The target was a putative DNA packaging protein, and the binder was a nanobody, numbered here sequentially along its chain rather than by an antibody scheme. All structures and outcomes below were predicted by computation, and none was measured.

Target sequence: MADILTLEEAKNYLRIDYNEDDTLLQSLMIAAIDYLRDAINDFDKKVTKEKFIKRAKILACVLVQDWYDNREQKESKDLSYTARSLLTQLQVGDNFE

Starting nanobody: QVQLVESGGGLVQAEGSLRLSCLVSGDTFRGAEMGWYRQAPGKQREFVARIIGDDVTFYADSVRGRFTISKDNSKKTLYLQMGSLQPEDTAVYYCRLLFLDSYWGQGTQVTVSS

This is the structural model for those sequences.
Amino acid sequence: MADILTLEEAKNYLRIDYNEDDTLLQSLMIAAIDYLRDAINDFDKKVTKEKFIKRAKILACVLVQDWYDNREQKESKDLSYTARSLLTQLQVGDNFE
Amino acid sequence: QVQLVESGGGLVQAEGSLRLSCLVSGDTFRGAEMGWYRQAPGKQREFVARIIGDDVTFYADSVRGRFTISKDNSKKTLYLQMGSLQPEDTAVYYCRLLFLDSYWGQGTQVTVSS
């Protein structure tokens, strides 16, 4: 479960090459996985499938990036169309084998 | 379907305390971003505090150190502990849950008398 997305992977996706926010990023990564678990039926079963993990990893990175990039803003904005599309694919995809 | 119900507002003297609650109905809670916003008469709604996941919190400068946002996943309840209240904190306080879309509660009135 916690191994779906590593800190190194998240930092590479966000193009972060410093360590000052590592603790924050790790907390956001945990929140992203919790988000996916709430949003996707049978998440814990599906994460055993390599095709699912690959897409879930991307969506988790999108969530972390949105939260991280907007951390200083006074008001959060709705998630992007891309994030919504990825989530839908993970929710309805039956062919993750 | 997500519904939010705020409670705990009321009239309080300056320097007093209140705890607001926001009960969430639906299956989405633990991973959602949640927050508190407020709107005073004649002003635009403003950010107060938000929490992402279990422990990533952010506060408006005007409330930092006085307000604490928290949540109880087992009760699906978001809290705002408000201390050292001042008349300028008078507003309708709204709970927000962001899970792709924004969901808002109906608001609860907080009035701080001098």
């Amino acid at each position: 479960m916690a191994d779906i997305l590593t800190l190194e992977e998240a930092k590479n996706y966000l193009r972060i090459d410093y360590n000052e926010d590592d603790t924050l990023l790790q907390s956001l990564m945990i929140a992203a996985i919790d988000y996916l678990r709430d949003a996707i039926n049978d998440f814990d079963k599906k994460v055993t499938k390599e095709k699912f993990i690959k897409r879930a990893k991307i969506l988790a990175c999108v969530l972390v990036q949105d939260w991280y990039d907007n951390r200083e803003q006074k008001e959060s904005k709705d998630l992007s169309y891309t994030a919504r599309s990825l989530l839908t694919q993970l929710q309805v995809g039956d062919n993750f084998e | 379907q997500v519904q939010l119900v705020e409670s705990g507002g009321g009239l309080v003297q300056a320097e007093g305390s209140l705890r607001l609650s926001c009960l969430v109905s639906g299956d989405t809670f633990r991973g959602a971003e949640m927050g508190w916003y407020r709107q005073a008469p004649g002003k635009q709604r403003e950010f107060v505090a938000r929490i992402i996941g279990d422990d990533v919190t952010f506060y408006a400068d005007s409330v930092r150190g006085r307000f604490t946002i928290s949540k109880d996943n087992s009760k699906k309840t978001l809290y705002l502990q408000m201390g050292s209240l001042q008349p300028e904190d008078t507003a309708v306080y709204y709970c927000r849950l962001l899970f792709l879309d924004s969901y808002w509660g109906q608001g609860t009135q907080v009035t701080v008398s001098s």

The site combined a helical surface, including the target's Leu28, Tyr35, Asp38, Trp67 and Arg84, with a polar loop running from Asn70 to Leu79. The nanobody approached it with its three variable loops, CDR1, CDR2 and CDR3, and some framework residues.

## Candidate 1

With R96F + L98F + D101M, the starting design was predicted to remain the better binder. In CDR3, Phe98 nestled against the target's Tyr35 and Lys77 to Leu79, which leucine had at most grazed. However, the binder lost its salt bridges from Arg96 to the target's Asp78 and from Asp101 to the target's Arg84. The added hydrophobic contact apparently did not repay the polar losses.

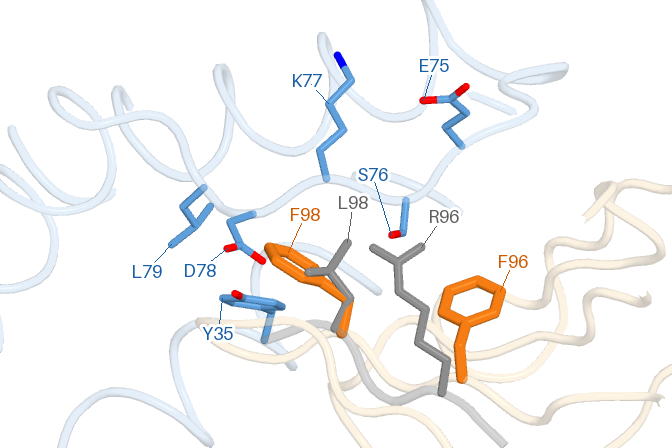
L98F and R96F near the target's Tyr35 and Asp78, with old side chains gray, new ones orange and target residues blue. Each close-up shows one of several predicted models, with close polar atoms joined by dashes; the description keeps to bonds found in a majority of the models.

## Candidate 2

Carrying E33D, the binder was expected to attach about as firmly as before. The shorter acid in CDR1 still hydrogen-bonded to the target's Ser76, which may explain why it was tolerated.

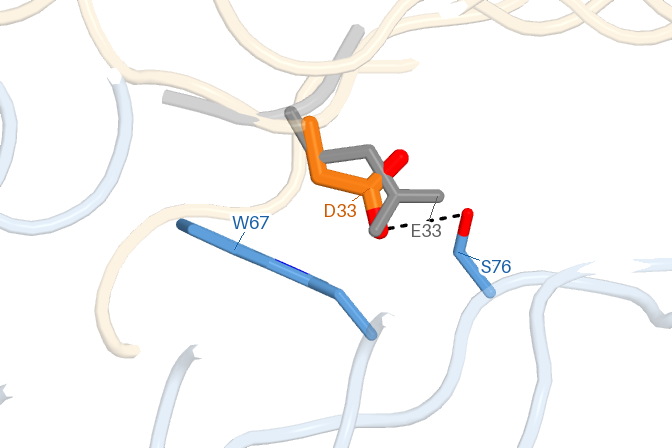
E33D beside the target's Trp67 and Ser76.

## Candidate 3

Predicted binding after L98N + D101G + S102V was essentially unchanged. Asn98 gained a hydrogen bond to the target's Ser76, while Gly101 gave up the salt bridge to Arg84 and Val102 lost serine's hydrogen bond to Asp78. Gains and losses may have cancelled.

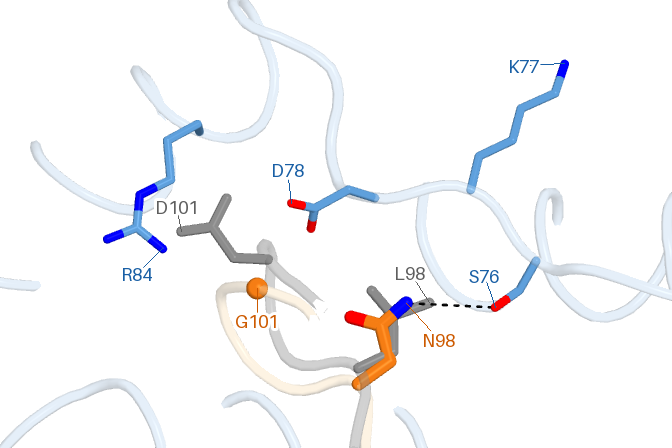
L98N and D101G with the target's Ser76, Asp78 and Arg84.

## Candidate 4

With F58W, the modelled binder likely stood level with the best design so far. In CDR2, Phe58 had rested on the target's Arg71. Tryptophan kept that contact, reached Glu72 and hydrogen-bonded to the Arg71 backbone, but these additions brought no clear benefit.

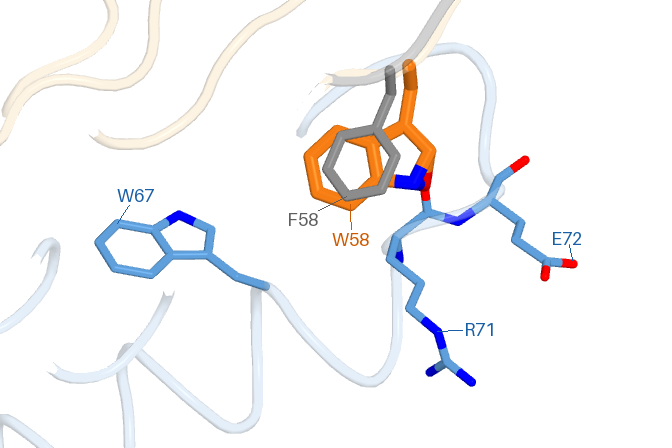
F58W beside the target's Arg71 and Glu72.

## Candidate 5

Checked computationally, S102D looked like a wash. The binder's Ser102 had hydrogen-bonded to the target's Asp78, whereas aspartate, an unlikely partner for another acid, hardly met it. The serine's bond therefore seemed dispensable.

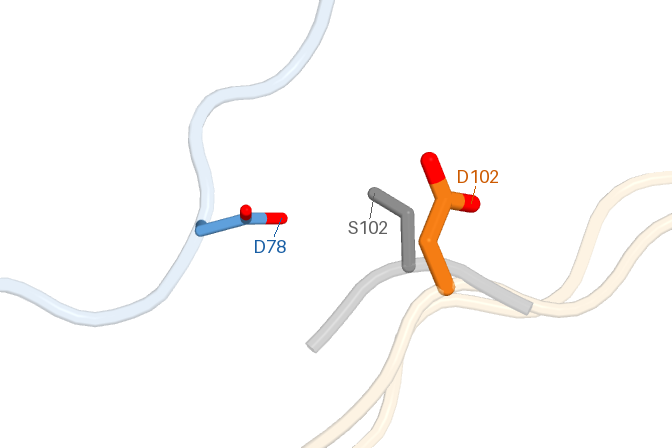
S102D near the target's Asp78.

## Candidate 6

Predicted affinity with G31L + D55F + R96K declined from the best design so far. Leu31 lost glycine's backbone hydrogen bond to the target's Asp38, and Phe55 found no lasting partner. Lys96 bonded to the target's Ser76 instead of bridging to Asp78. Neither hydrophobic newcomer gained useful contact, though no mutation could be blamed alone.

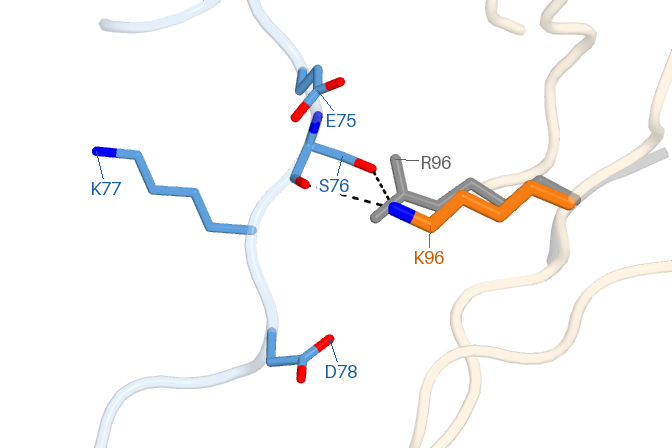
R96K beside the target's Ser76 and Asp78.

## Candidate 7

The L100H variant was predicted to match the best design so far. The binder's Leu100 had leaned on the target's Leu87, with backbone hydrogen bonds to Tyr35 and Arg84. Histidine kept the Arg84 bond and exchanged the rest for a backbone pairing with Leu79, apparently an even trade.

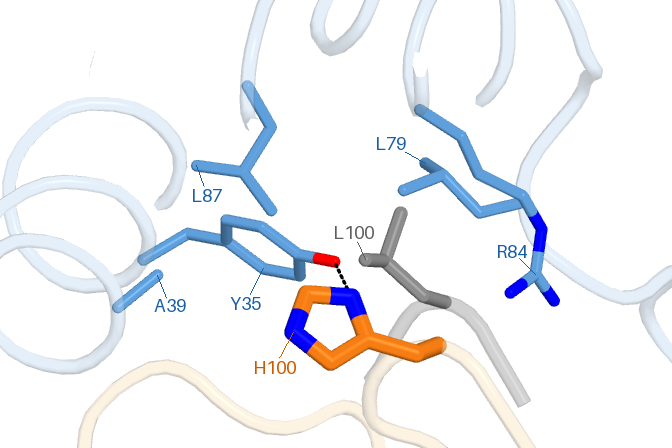
L100H among the target's Tyr35, Leu79, Arg84 and Leu87.

## Candidate 8

Carrying V56K + F99Y + L100T, the binder was expected to attach far less firmly. No reliable complex emerged, so the new contacts were unknown. Val56 had covered the target's Leu24, Ser27 and Leu28, Phe99 its Tyr35, Asp38 and Ala39, and Leu100 its Leu87. Adding charge or hydroxyl groups at all these largely nonpolar contacts was plausibly too costly.

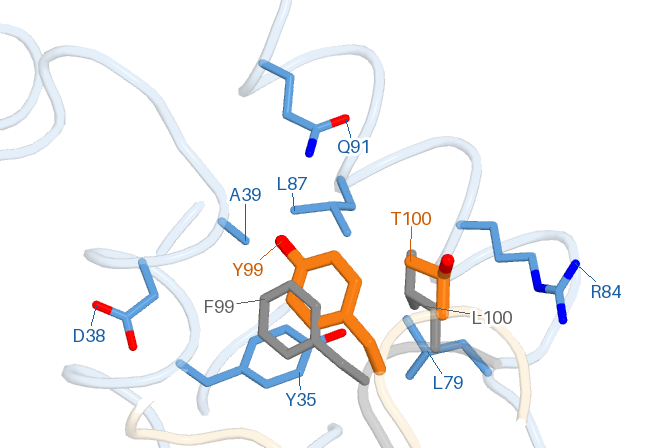
F99Y and L100T with the target's Tyr35, Asp38, Ala39 and Leu87.

## Candidate 9

Binding after R96I was computed to be roughly unchanged. Isoleucine gave up the salt bridge to the target's Asp78 and only brushed Ser76, while the binder's Tyr37 gained a bond to the Ser76 backbone. Losing that bridge was thus probably not enough to explain candidates 1 and 6.

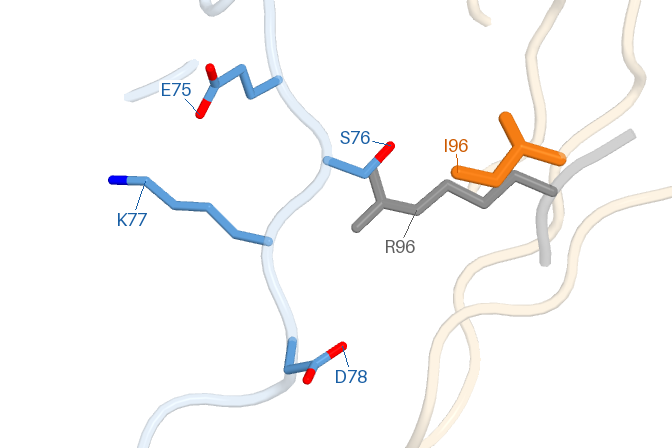
R96I near the target's Ser76 and Asp78.

## Candidate 10

With I52W + G53L + V56F, the modelled binder fell far below the best design so far, and could not be placed with confidence. In CDR2, Ile52 had fitted against the target's Leu28 and Trp67, Gly53 had skirted Ala31, and Val56 had lain on Leu24 and Leu28. Enlarging them together may have overcrowded this patch.

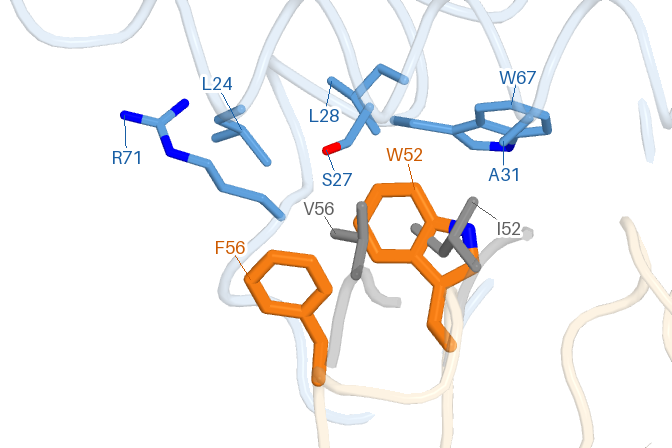
I52W and V56F with the target's Leu24, Leu28 and Trp67.

## Candidate 11

In the simulated complex, L98N + L100I + D101G looked like an upgrade, and it became the best design so far. Asn98 hydrogen-bonded to the backbone of the target's Lys77, where leucine had made little contact. Ile100 retained the Leu87 contact and the backbone bond to Tyr35, although both it and Gly101 lost their links to Arg84.

Candidate 3 had shared L98N and D101G without gaining. The difference could have come from adding Ile100, keeping Ser102, or both.

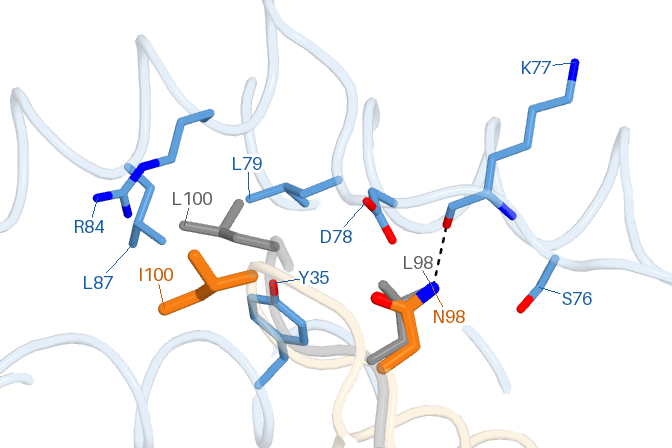
L100I and L98N with the target's Tyr35, Lys77 and Leu87.

## Candidate 12

Predicted affinity with S102Y improved on the best design so far, and the mutation was carried forward. Serine had simply hydrogen-bonded to the target's Asp78. Tyrosine lay against that residue and bonded to the backbones of Ser76 and Asp78, while the binder's Ile100 settled onto the target's Tyr35. A broad ring tipped with a hydroxyl probably suited this loop by supplying both surface contact and a polar anchor.

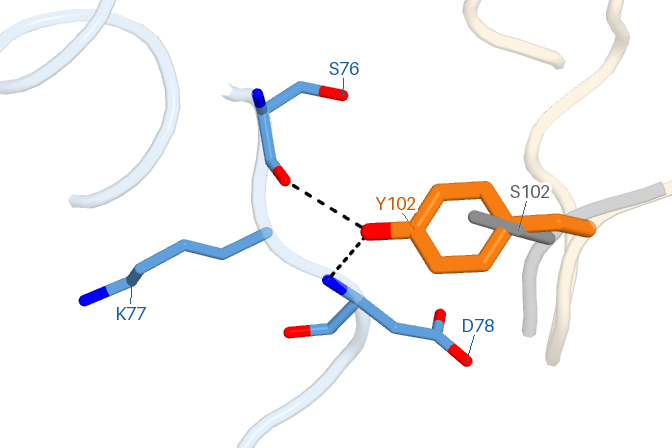
S102Y against the target's Ser76, Lys77 and Asp78.

## Candidate 13

With E33D applied to this newer background, the best design so far was predicted to remain the better binder. Asp33 still bonded to the target's Ser76, but the binder's Tyr102 lost its bond to the Asp78 backbone, and its Asp54 sat near the target's like-charged Asp34. These indirect shifts may explain why a mutation that was neutral in candidate 2 now carried a cost.

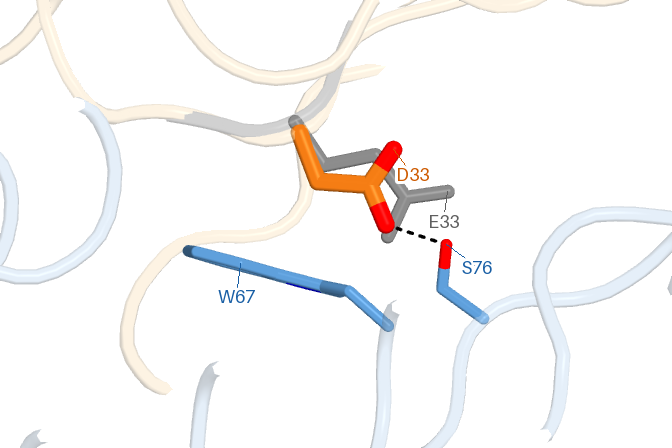
E33D with the target's Trp67 and Ser76.

## Candidate 14

Carrying E33Q + I52A + D55R, the binder was expected to hold far less firmly, and its position became uncertain. Glu33 and Asp55 had hydrogen-bonded to the target's Ser76 and Ser27, respectively. Alanine may have left a gap where Ile52 had met Leu28 and Trp67, but the charge changes could also have contributed.

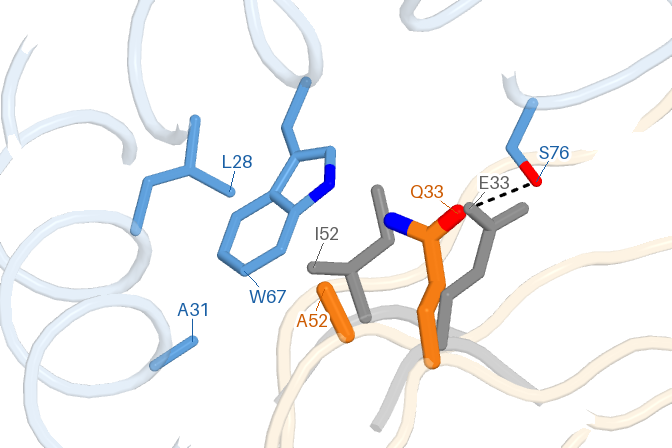
I52A and E33Q with the target's Leu28, Trp67 and Ser76.

## Candidate 15

Predicted binding after G31S + E33D + D55S improved, making this the best design so far. Gly31 had by now only skimmed the target, whereas Ser31 contacted its Asp34 and Asp38 and hydrogen-bonded to Asp38. The binder's neighboring Arg30 formed salt bridges with both acids.

Meanwhile, Asp33 and Ser55 let go of the target's Ser76 and Ser27. A better match between CDR1 and the acidic helix plausibly outweighed these losses, although neither serine was tested alone.

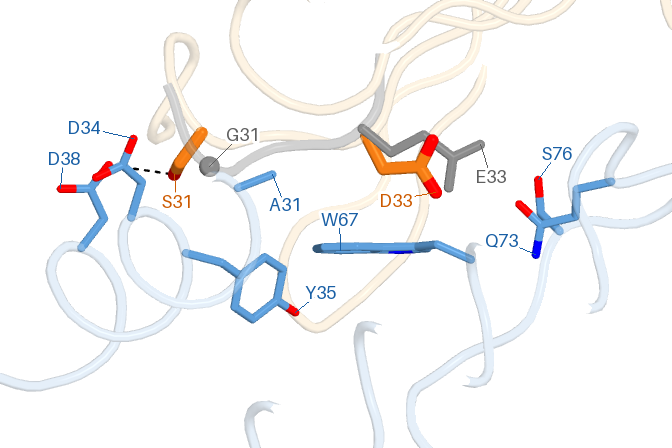
G31S and E33D with the target's Asp34, Asp38, Gln73 and Ser76.

## Candidate 16

With F99V + G101F + Y102L, the modelled binder fell far below the best design so far. Val99 kept the target's Tyr35 but no longer reached Asp38 or Ala39. Leu102 touched Ser76 and made a backbone bond to Asp78, yet covered less of the loop than tyrosine. Phe101 reached the target's Arg84, which apparently could not compensate for the lost rings.

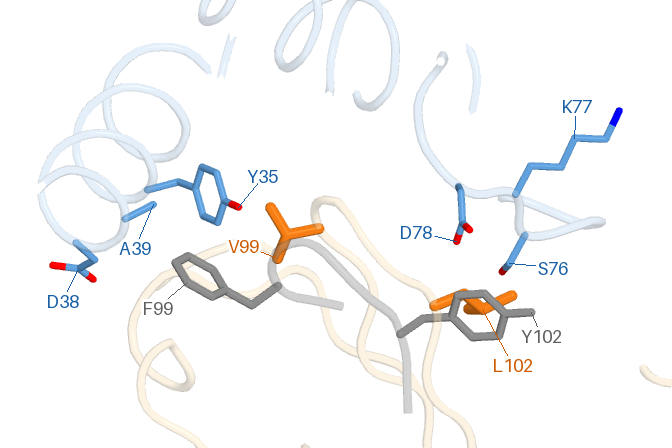
Y102L and F99V with the target's Tyr35, Asp38, Ser76 and Asp78.

## Candidate 17

Checked computationally, F58R + G101R + Y102T looked like a large downgrade. Arg58 stayed on the target's Arg71 and reached Glu72 but abandoned Leu24. Arg101, like glycine, scarcely met Asp78. Thr102 hydrogen-bonded to Asp78 without tyrosine's broad contact along the loop, again suggesting that aromatic coverage mattered.

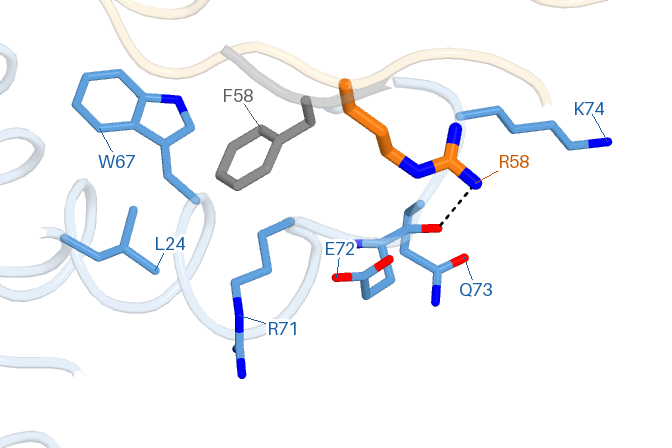
F58R near the target's Leu24, Arg71 and Glu72.

## The final design and the target's preferences

Candidate 15 was the best overall, carrying G31S + E33D + D55S + L98N + L100I + D101G + S102Y. It was predicted to bind far better than the start, with moderate confidence in the modelled interface.

Final nanobody: QVQLVESGGGLVQAEGSLRLSCLVSGDTFRSADMGWYRQAPGKQREFVARIIGDSVTFYADSVRGRFTISKDNSKKTLYLQMGSLQPEDTAVYYCRLNFIGYYWGQGTQVTVSS

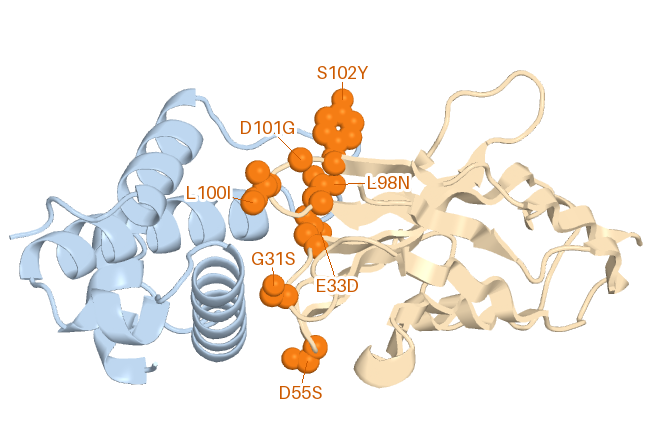
The final complex, with the target pale blue, the binder pale orange and side chains that differ from the start as orange spheres.

The predictions favored a binder that engaged both the helices and the loop. On the helices, that meant Arg30 and a small hydroxyl side chain at 31 facing the target's Asp34 and Asp38. It also meant modest hydrophobic residues at 52 and 56 against Trp67 and Leu28, Phe99 over Tyr35, and Ile100 against Leu87. Along the target's loop, the binder's Tyr37 and Arg50 supplied hydrogen bonds, an aromatic at 58 met Arg71, and Tyr102 covered Ser76 to Asp78. Tyr102 was the only gain traced to a single mutation, while the original CDR3 salt bridges appeared expendable.

The predictions argued against crowding, shrinking or charging the hydrophobic CDR2 contacts, and against replacing the rings at 58, 99 and 102 with nonaromatic side chains. Those cautions came from combined mutations, so they applied more securely to the groups than to any one position.